The target is signal peptidase I from a bacterium of the SAR202 cluster, an enzyme of the family that removes signal peptides from exported proteins. Its site for the binder is a largely hydrophobic surface formed by strands and neighbouring loops.

Target sequence, which may be a single domain: MGYWMRVRNRSMEPTLSHNDMIFAKKWEPDDILMRDEIVVLRLSDEFGGLSVKRVVALPGDHVNVESGTVRLNGQPLDDKYLSGLPKTRGLERLDCIVPVSHTFVLGDYRNYHHTIDSRKYGPIAFSKITGIVILRLWPFKIWRKHR

Starting design, a 63-residue minibinder: MTERERKLANVEKHGRQFNARMKAFLKAEGNLSPGELARQIAEMRKDFEALREAVREAFGLDN

The two are predicted to dock like this:
Amino acid sequence: MGYWMRVRNRSMEPTLSHNDMIFAKKWEPDDILMRDEIVVLRLSDEFGGLSVKRVVALPGDHVNVESGTVRLNGQPLDDKYLSGLPKTRGLERLDCIVPVSHTFVLGDYRNYHHTIDSRKYGPIAFSKITGIVILRLWPFKIWRKHR
Amino acid sequence: MTERERKLANVEKHGRQFNARMKAFLKAEGNLSPGELARQIAEMRKDFEALREAVREAFGLDN
């Protein structure tokens, strides 16, 4: 079960651009969330309430930020999808363990000044997830290896 | 190949077909007569409908 939607901001650049058409699988209570998946979230009210973000950390993970460097469980965050982008902004220091039923999410465009993600809210409850992004229509891309 | 794997492969096949059609359309767009433009839009719509059906079969929904 799933739905089509348009991406409404630049927070996931270069992975997803404004106005990209994407298909998301509807989030089910028994779904298993995986790192590096792209999720649709109902956070407060930007652009009709839906946001698209990348799962950086899962329950039990340690997220540490120091001088713009994001570390996951002691290791610098893998930035293969961030090649050529600036370092993460708006988060000078952080040290947290992701609670049960929560995820730590970031936009891929790490210095995008309008981003509303875990930099503002901390870990996000799974109850805010509405979908898992499966594909982008144009240029076509499918993320099936994550599912 | 499992049924799930076959359905996902079919989504990827139709996605690549739509992508190729769109690329060709964008390359030619400025040089098309009104009739050729209408024909190519119809072909793109047909390819998109096939992709939507493949997505429906793989995930149980369309929009």

The binder's first helix lies along a target loop bearing Leu137, Trp138, Phe140 and Ile142, while its second helix covers the target's strand residues Trp4, Phe23 and Ile134. All structures and binding effects described here are inferred by computation, not measured. Each variant makes replacements in the running best binder and is compared with it.

## Variant 1

Arg16→Ala/Asn19→Phe/Phe48→Ile is predicted to impair binding severely. In the starting design, Asn19 rests against target Trp138 and Phe140 and hydrogen-bonds to the Phe140 backbone, Arg16 grazes that same residue, and Phe48 meets target Leu137. The variant cannot be placed reliably. A phenylalanine side chain cannot supply the hydrogen bond, which may contribute.

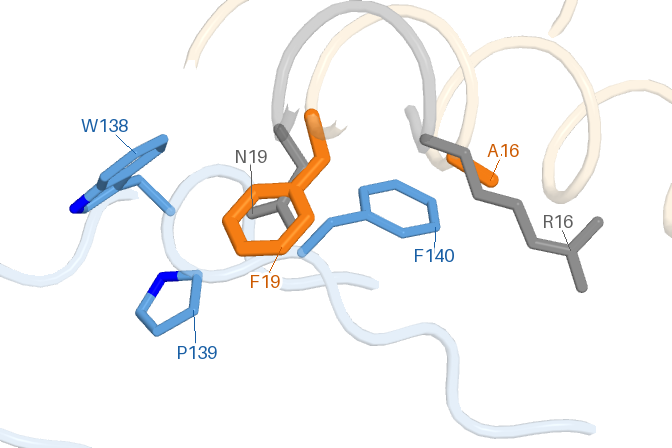
Asn19→Phe and Arg16→Ala near target Trp138, Pro139 and Phe140, with old side chains gray, new ones orange and target residues blue. Each close-up shows one of several predicted models, with close polar atoms joined by dashes; a bond that most other predictions lack is treated as absent in the text.

## Variant 2

Phe18→Tyr outperforms the starting design in silico and is carried forward. Both rings lie against target Leu137. Tyrosine adds a polar hydroxyl while keeping the aromatic surface, but no new contact explains the gain.

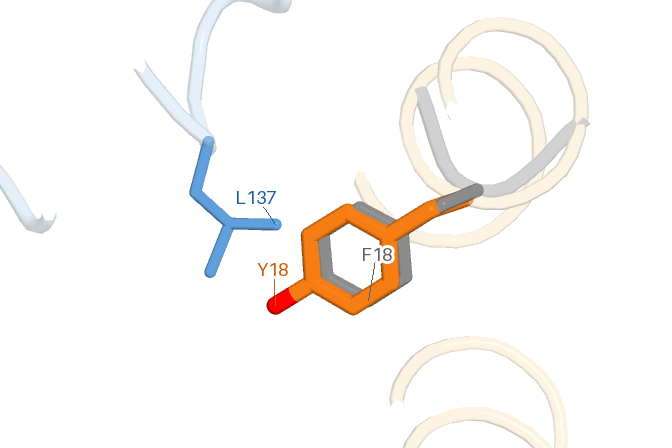
Phe18→Tyr beside target Leu137.

## Variant 3

Glu12→Gln/Tyr18→Phe/Asn19→Glu is expected to be a much weaker binder, and has no dependable bound model. In the running best, Glu12 touches target Ile142 and forms a salt bridge with Arg144, which neutral glutamine cannot do. Glutamate at 19 also lacks asparagine's hydrogen-bond donor, a possible problem beside the target's Phe140 backbone, and the helpful Tyr18 is undone.

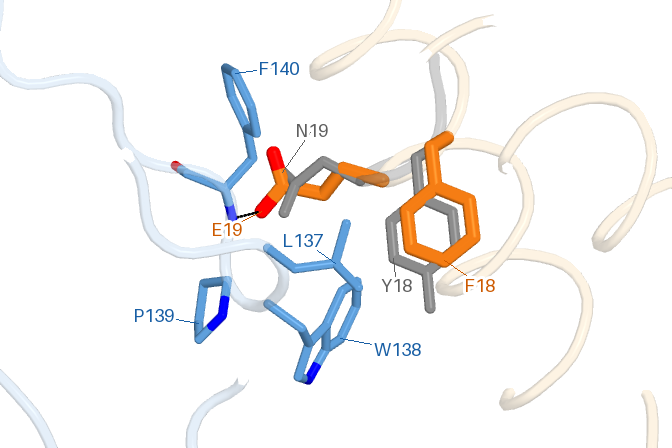
Asn19→Glu and Tyr18→Phe along target Leu137 to Phe140.

## Variant 4

Gly15→Val/Tyr18→Phe/Arg52→Ala underperforms badly in silico, with no clear placement on the target. Gly15 sits just within reach of target Phe140, where a branched valine may not fit. The variant also gives up Tyr18 and shortens the side chain resting on target Trp4, so the cause remains open.

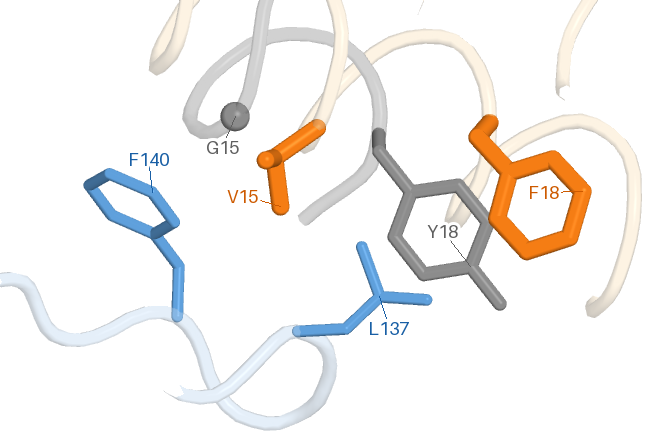
Gly15→Val and Tyr18→Phe with target Leu137 and Phe140.

## Variant 5

With Gly15→His/Lys23→Arg/Leu51→Ile/Val55→Phe, predicted binding is greatly impaired and the binder's position becomes uncertain. Beforehand, Lys23 lies against target Trp138, Leu51 brushes target Leu137 and Phe140, and Val55 nestles against target Trp4 and Phe23. New rings at 15 and 55 could crowd surfaces already in contact.

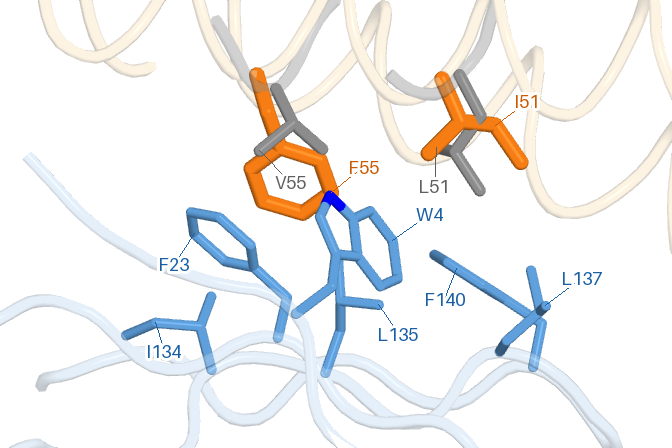
Val55→Phe and Leu51→Ile, overlaid on the earlier pose, near target Trp4, Phe23, Leu137 and Phe140.

## Variant 6

Glu12→His/Arg16→Glu/Leu51→Ile is expected to bind far more weakly, and no reliable complex emerges. It removes the acidic partner of target Arg144, reverses a charge beside target Phe140 and reshapes the leucine near target Leu137. Isoleucine branches closer to the backbone than leucine and suits helices less well, though its share of the loss is unknown.

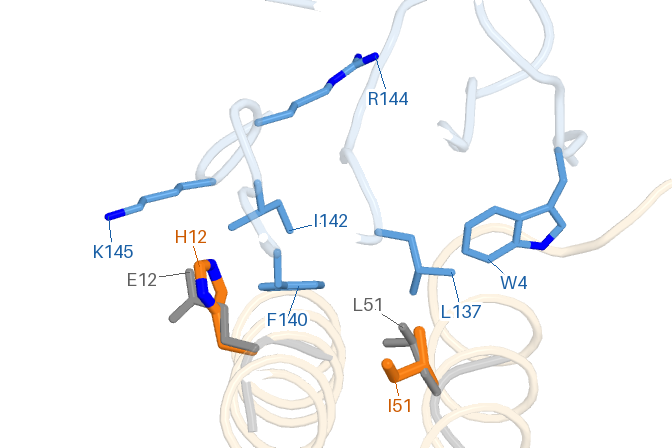
Glu12→His and Leu51→Ile with target Leu137, Phe140, Ile142 and Arg144.

## Variant 7

Phe48→Met/Leu51→Lys/Leu61→Gln underperforms by a wide margin in silico. The original residues offer nonpolar surface to the target: Phe48 to Leu137, Leu51 lightly to Leu137 and Phe140, and Leu61 to Phe23. The variant finds no convincing pose, perhaps partly because lysine at 51 brings a charge into hydrophobic surroundings.

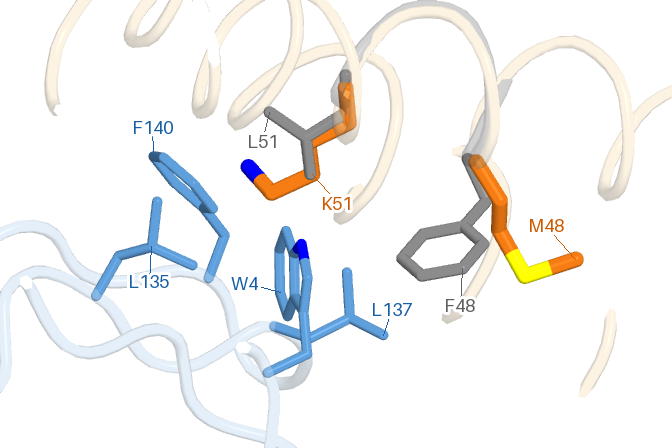
Phe48→Met and Leu51→Lys, overlaid on the earlier pose, near target Trp4, Leu137 and Phe140.

## Variant 8

Arg16→Gln/Arg52→Lys is predicted to improve binding, and both replacements are kept. Gln16 grazes target Phe140 as arginine did, and Lys52 preserves the contact with target Trp4, whose ring suits a long, positively charged side chain. Elsewhere, binder Leu8 gains contact with target Lys145. Neither replacement can be credited alone.

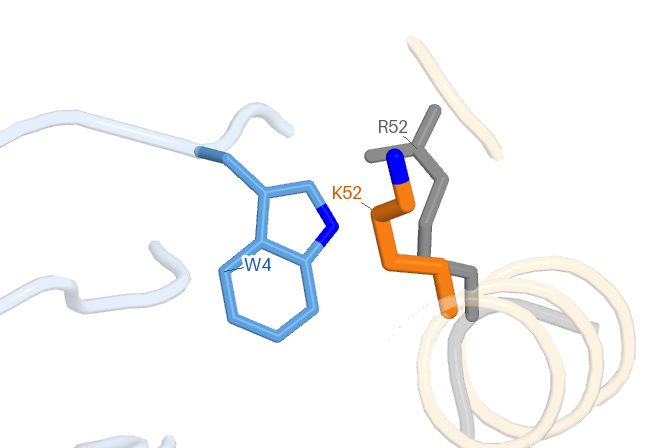
Arg52→Lys beside target Trp4.

## Variant 9

Met22→Lys is expected to be a stronger binder and becomes the running best. Both residues lie against target Trp138, while binder Leu8 loses its contact with target Lys145. Lysine can lay its carbon chain along the indole and offer a positive charge to the ring or to water, which may explain its advantage.

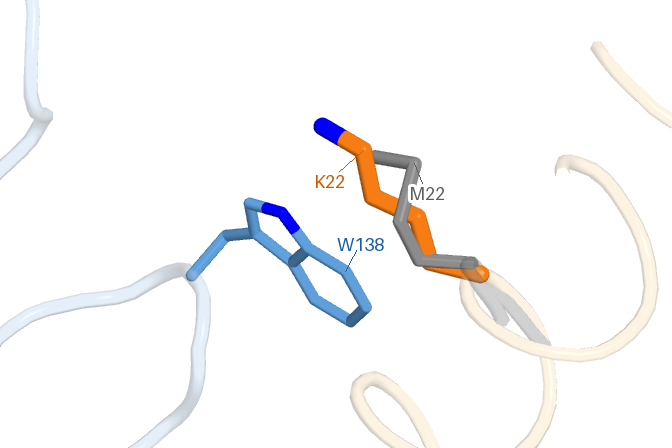
Met22→Lys beside target Trp138.

## Variant 10

Glu12→Arg/Lys22→Glu/Lys23→Tyr sharply impairs predicted binding, leaving no trustworthy pose. In the running best, Glu12 only skims target Phe140 and Ile142, whereas both lysines rest on target Trp138. An acid and a bulky ring may suit that electron-rich indole poorly, although the arginine could also matter.

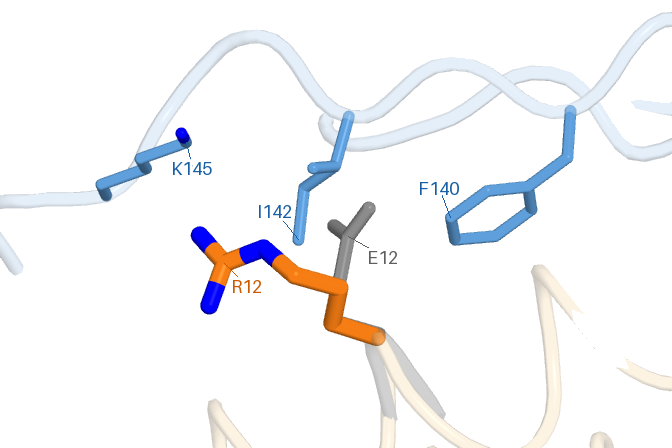
Glu12→Arg, overlaid on the earlier pose, near target Phe140, Ile142 and Lys145.

## Variant 11

Gly15→Met/Gln16→Tyr is expected to be a far weaker binder. Both original residues touch target Phe140 only lightly, yet enlarging them leaves the complex unresolved. As with valine and histidine at 15, crowding is a plausible cause: a light contact need not mean there is room to fill.

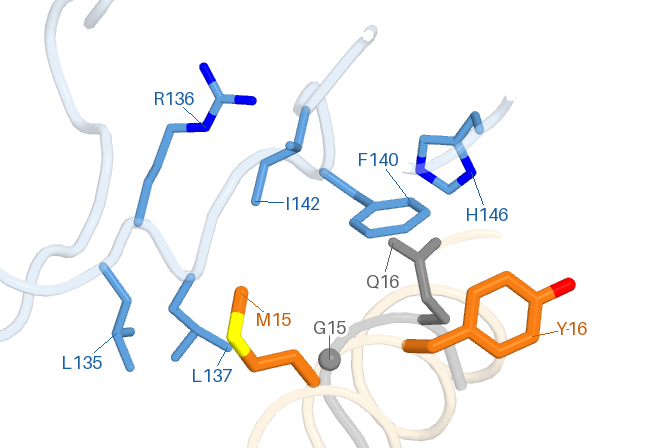
Gly15→Met and Gln16→Tyr near target Leu135, Leu137, Phe140 and Ile142.

## Variant 12

Leu51→Glu alone is predicted to impair binding severely. Leu51 sits against target Phe140 in the running best, and with glutamate the binder has no reliable placement. The likely cost is losing nonpolar surface while pulling a charged group away from water.

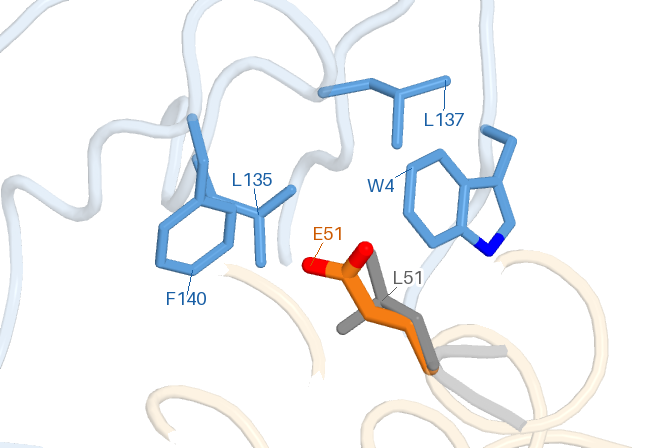
Leu51→Glu, overlaid on the earlier pose, among target Trp4, Leu135, Leu137 and Phe140.

## Variant 13

Lys22→Leu strongly underperforms in silico, and the bound arrangement becomes uncertain. Since methionine and lysine both fit against target Trp138, hydrophobicity alone seems insufficient here. The shorter, branched leucine may lack their reach and flexibility.

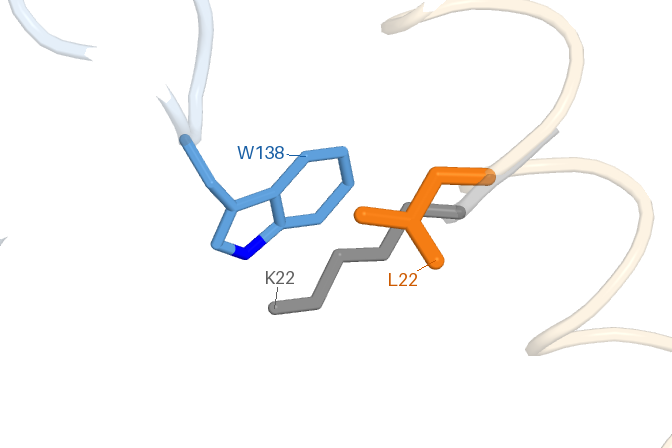
Lys22→Leu beside target Trp138.

## Variant 14

Val11→Ile/Glu12→Ile/Phe59→Tyr improves predicted binding, and all three replacements are carried forward. Ile11, like valine, only brushes target Leu135, Phe140 and Ile142, but Ile12 turns a glancing contact with Ile142 into nonpolar packing. Tyr59 retains the backbone hydrogen bond to target Met1 and the contacts with Phe23 and Ile134. It also reaches target Lys25 and hydrogen-bonds to the Arg147 backbone, presumably through its hydroxyl.

Elsewhere, binder Leu8 now meets target Arg144, and binder Leu51 meets target Trp4. The gain could come from several of these changes.

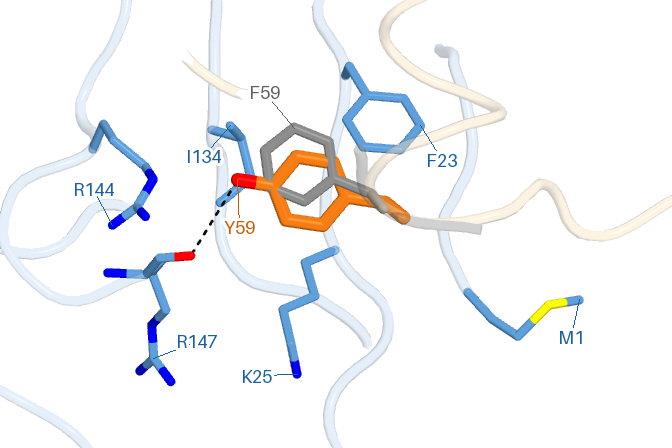
Phe59→Tyr among target Met1, Phe23, Lys25, Ile134 and Arg147.

## Variant 15

Leu8→Tyr/Ile11→Val/Lys22→Arg/Asp62→Thr is expected to be a much weaker binder. Thr62 adds contacts with target Met1, Gly2 and Lys26 and a further hydrogen bond to the Gly2 backbone, while Val11 and Arg22 keep their predecessors' partners. However, Tyr8 has a looser hold on target Arg144, binder Phe48 and Leu51 leave target Trp4, and Tyr59 loses its bond to target Arg147. Gains at the binder's tail apparently cannot offset these losses.

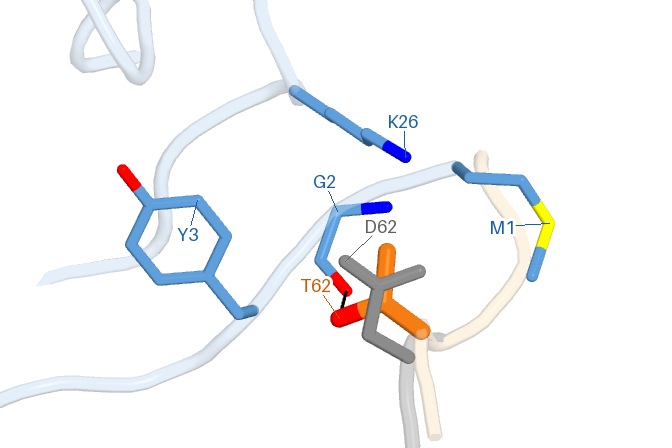
Asp62→Thr near target Met1, Gly2, Tyr3 and Lys26.

## Variant 16

Leu26→Phe/Leu51→Met/Tyr59→Leu underperforms heavily in silico and yields no credible pose. Beforehand, Leu26 rests on target Trp138 and Leu51 on target Trp4. Leucine at 59 offers neither a ring to target Phe23 nor a hydroxyl to the Arg147 backbone. All the new residues are hydrophobic, suggesting that shape or hydrogen bonding matters too.

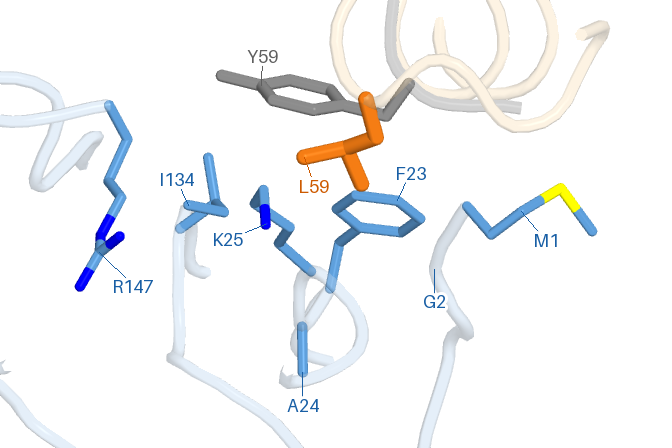
Tyr59→Leu, overlaid on the earlier pose, near target Met1, Phe23, Lys25, Ile134 and Arg147.

## Variant 17

Ala58→Lys leaves predicted binding essentially unchanged and is not kept. Alanine has no consistent target partner, and lysine merely grazes target Arg147, while binder Leu8 loses contact with target Arg144. Position 58 appears peripheral.

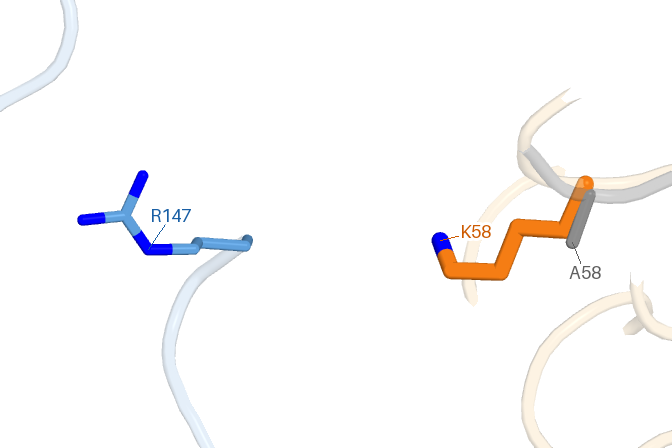
Ala58→Lys beside target Arg147.

## Variant 18

Gly15→Ala/Lys22→Met/Phe48→Lys is predicted to impair binding. Ala15 does fit against target Phe140, which binder Ile11 now also presses on, and Met22 stays on target Trp138, although binder Lys23 leaves it. Lys48 and Leu51 both contact target Leu137 but lose Trp4. That loss and the reversal of the favourable Lys22 may outweigh the added packing.

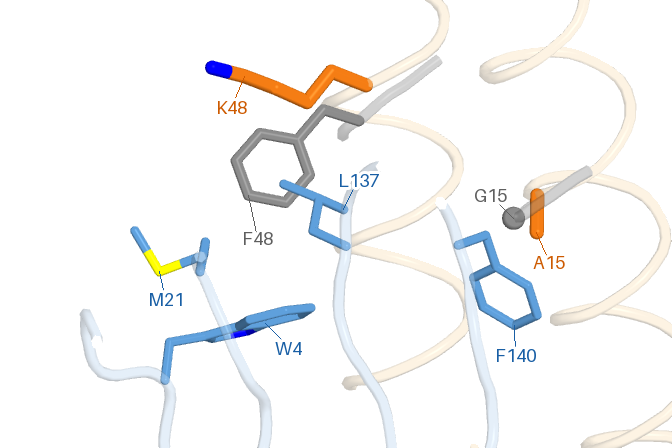
Phe48→Lys and Gly15→Ala with target Trp4, Leu137 and Phe140.

## Variant 19

Asn19→Ser/Lys23→Thr/Ile41→Glu/Leu61→Pro outperforms the running best in silico and is adopted. Ser19 keeps the packing and backbone hydrogen bond with target Phe140 but no longer rests on Trp138, to which Thr23 now hydrogen-bonds in place of lysine's packing. Position 41 has no lasting target contact either way, and Pro61 trades target Phe23 for a light touch on Met1.

Binder Arg4 gains packing against target Arg147, and Ile12 against target Phe140, while binder Gly60 and Asp62 lose backbone bonds to target Gly2. Small hydroxyl side chains may suit the target loop, but their effect is not isolated.

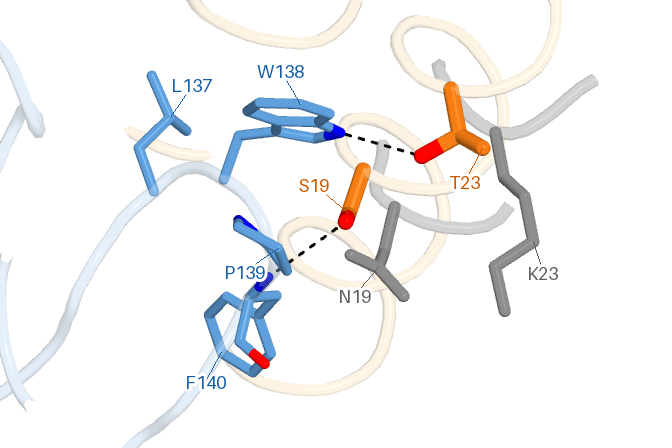
Asn19→Ser and Lys23→Thr along target Leu137 to Phe140.

## What the target wants from a binder

Variant 19 is the overall best and is expected to be a far stronger binder than the starting design. It also carries the replacements from variants 2, 8, 9 and 14.

Final sequence: MTERERKLANIIKHGQQYSARKTAFLKAEGNLSPGELARQEAEMRKDFEALKEAVREAYGPDN

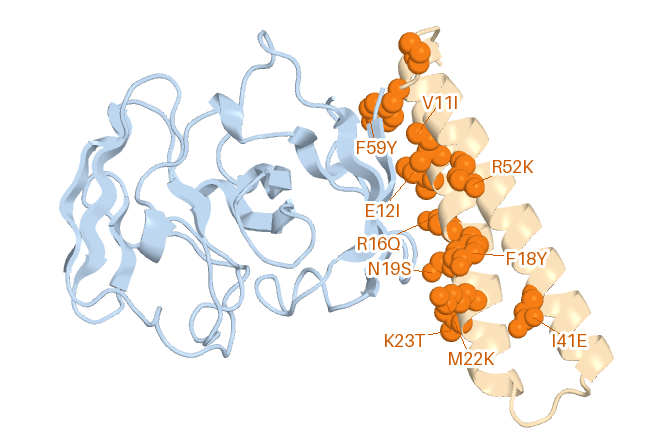
The whole final complex, with the target pale blue, the binder pale orange and side chains that differ from the start as orange spheres.

On the first helix, the predictions favor a close fit to the target loop: nonpolar Ile12 against target Phe140 and Ile142, aromatic Tyr18 against target Leu137, and a small hydrogen-bond donor at 19 for the target's Phe140 backbone. Around target Trp138, they favor a long, flexible lysine at 22, accompanied by hydrogen-bonding Thr23 and nonpolar Leu26. Only Tyr18 and Lys22 show a predicted gain as single replacements.

On the second helix, they favor keeping target Trp4 covered by Phe48, Leu51, Lys52 and Val55. Tyrosine at 59 combines packing against target Phe23, Lys25 and Ile134 with hydrogen bonds to the target backbone.

The clearest replacements to avoid are glutamate at 51 and leucine at 22. Evidence from combined replacements also argues, less firmly, against large residues at 15, phenylalanine or glutamate at 19, other substitutes for Leu51, and removing the rings at 48 or 59.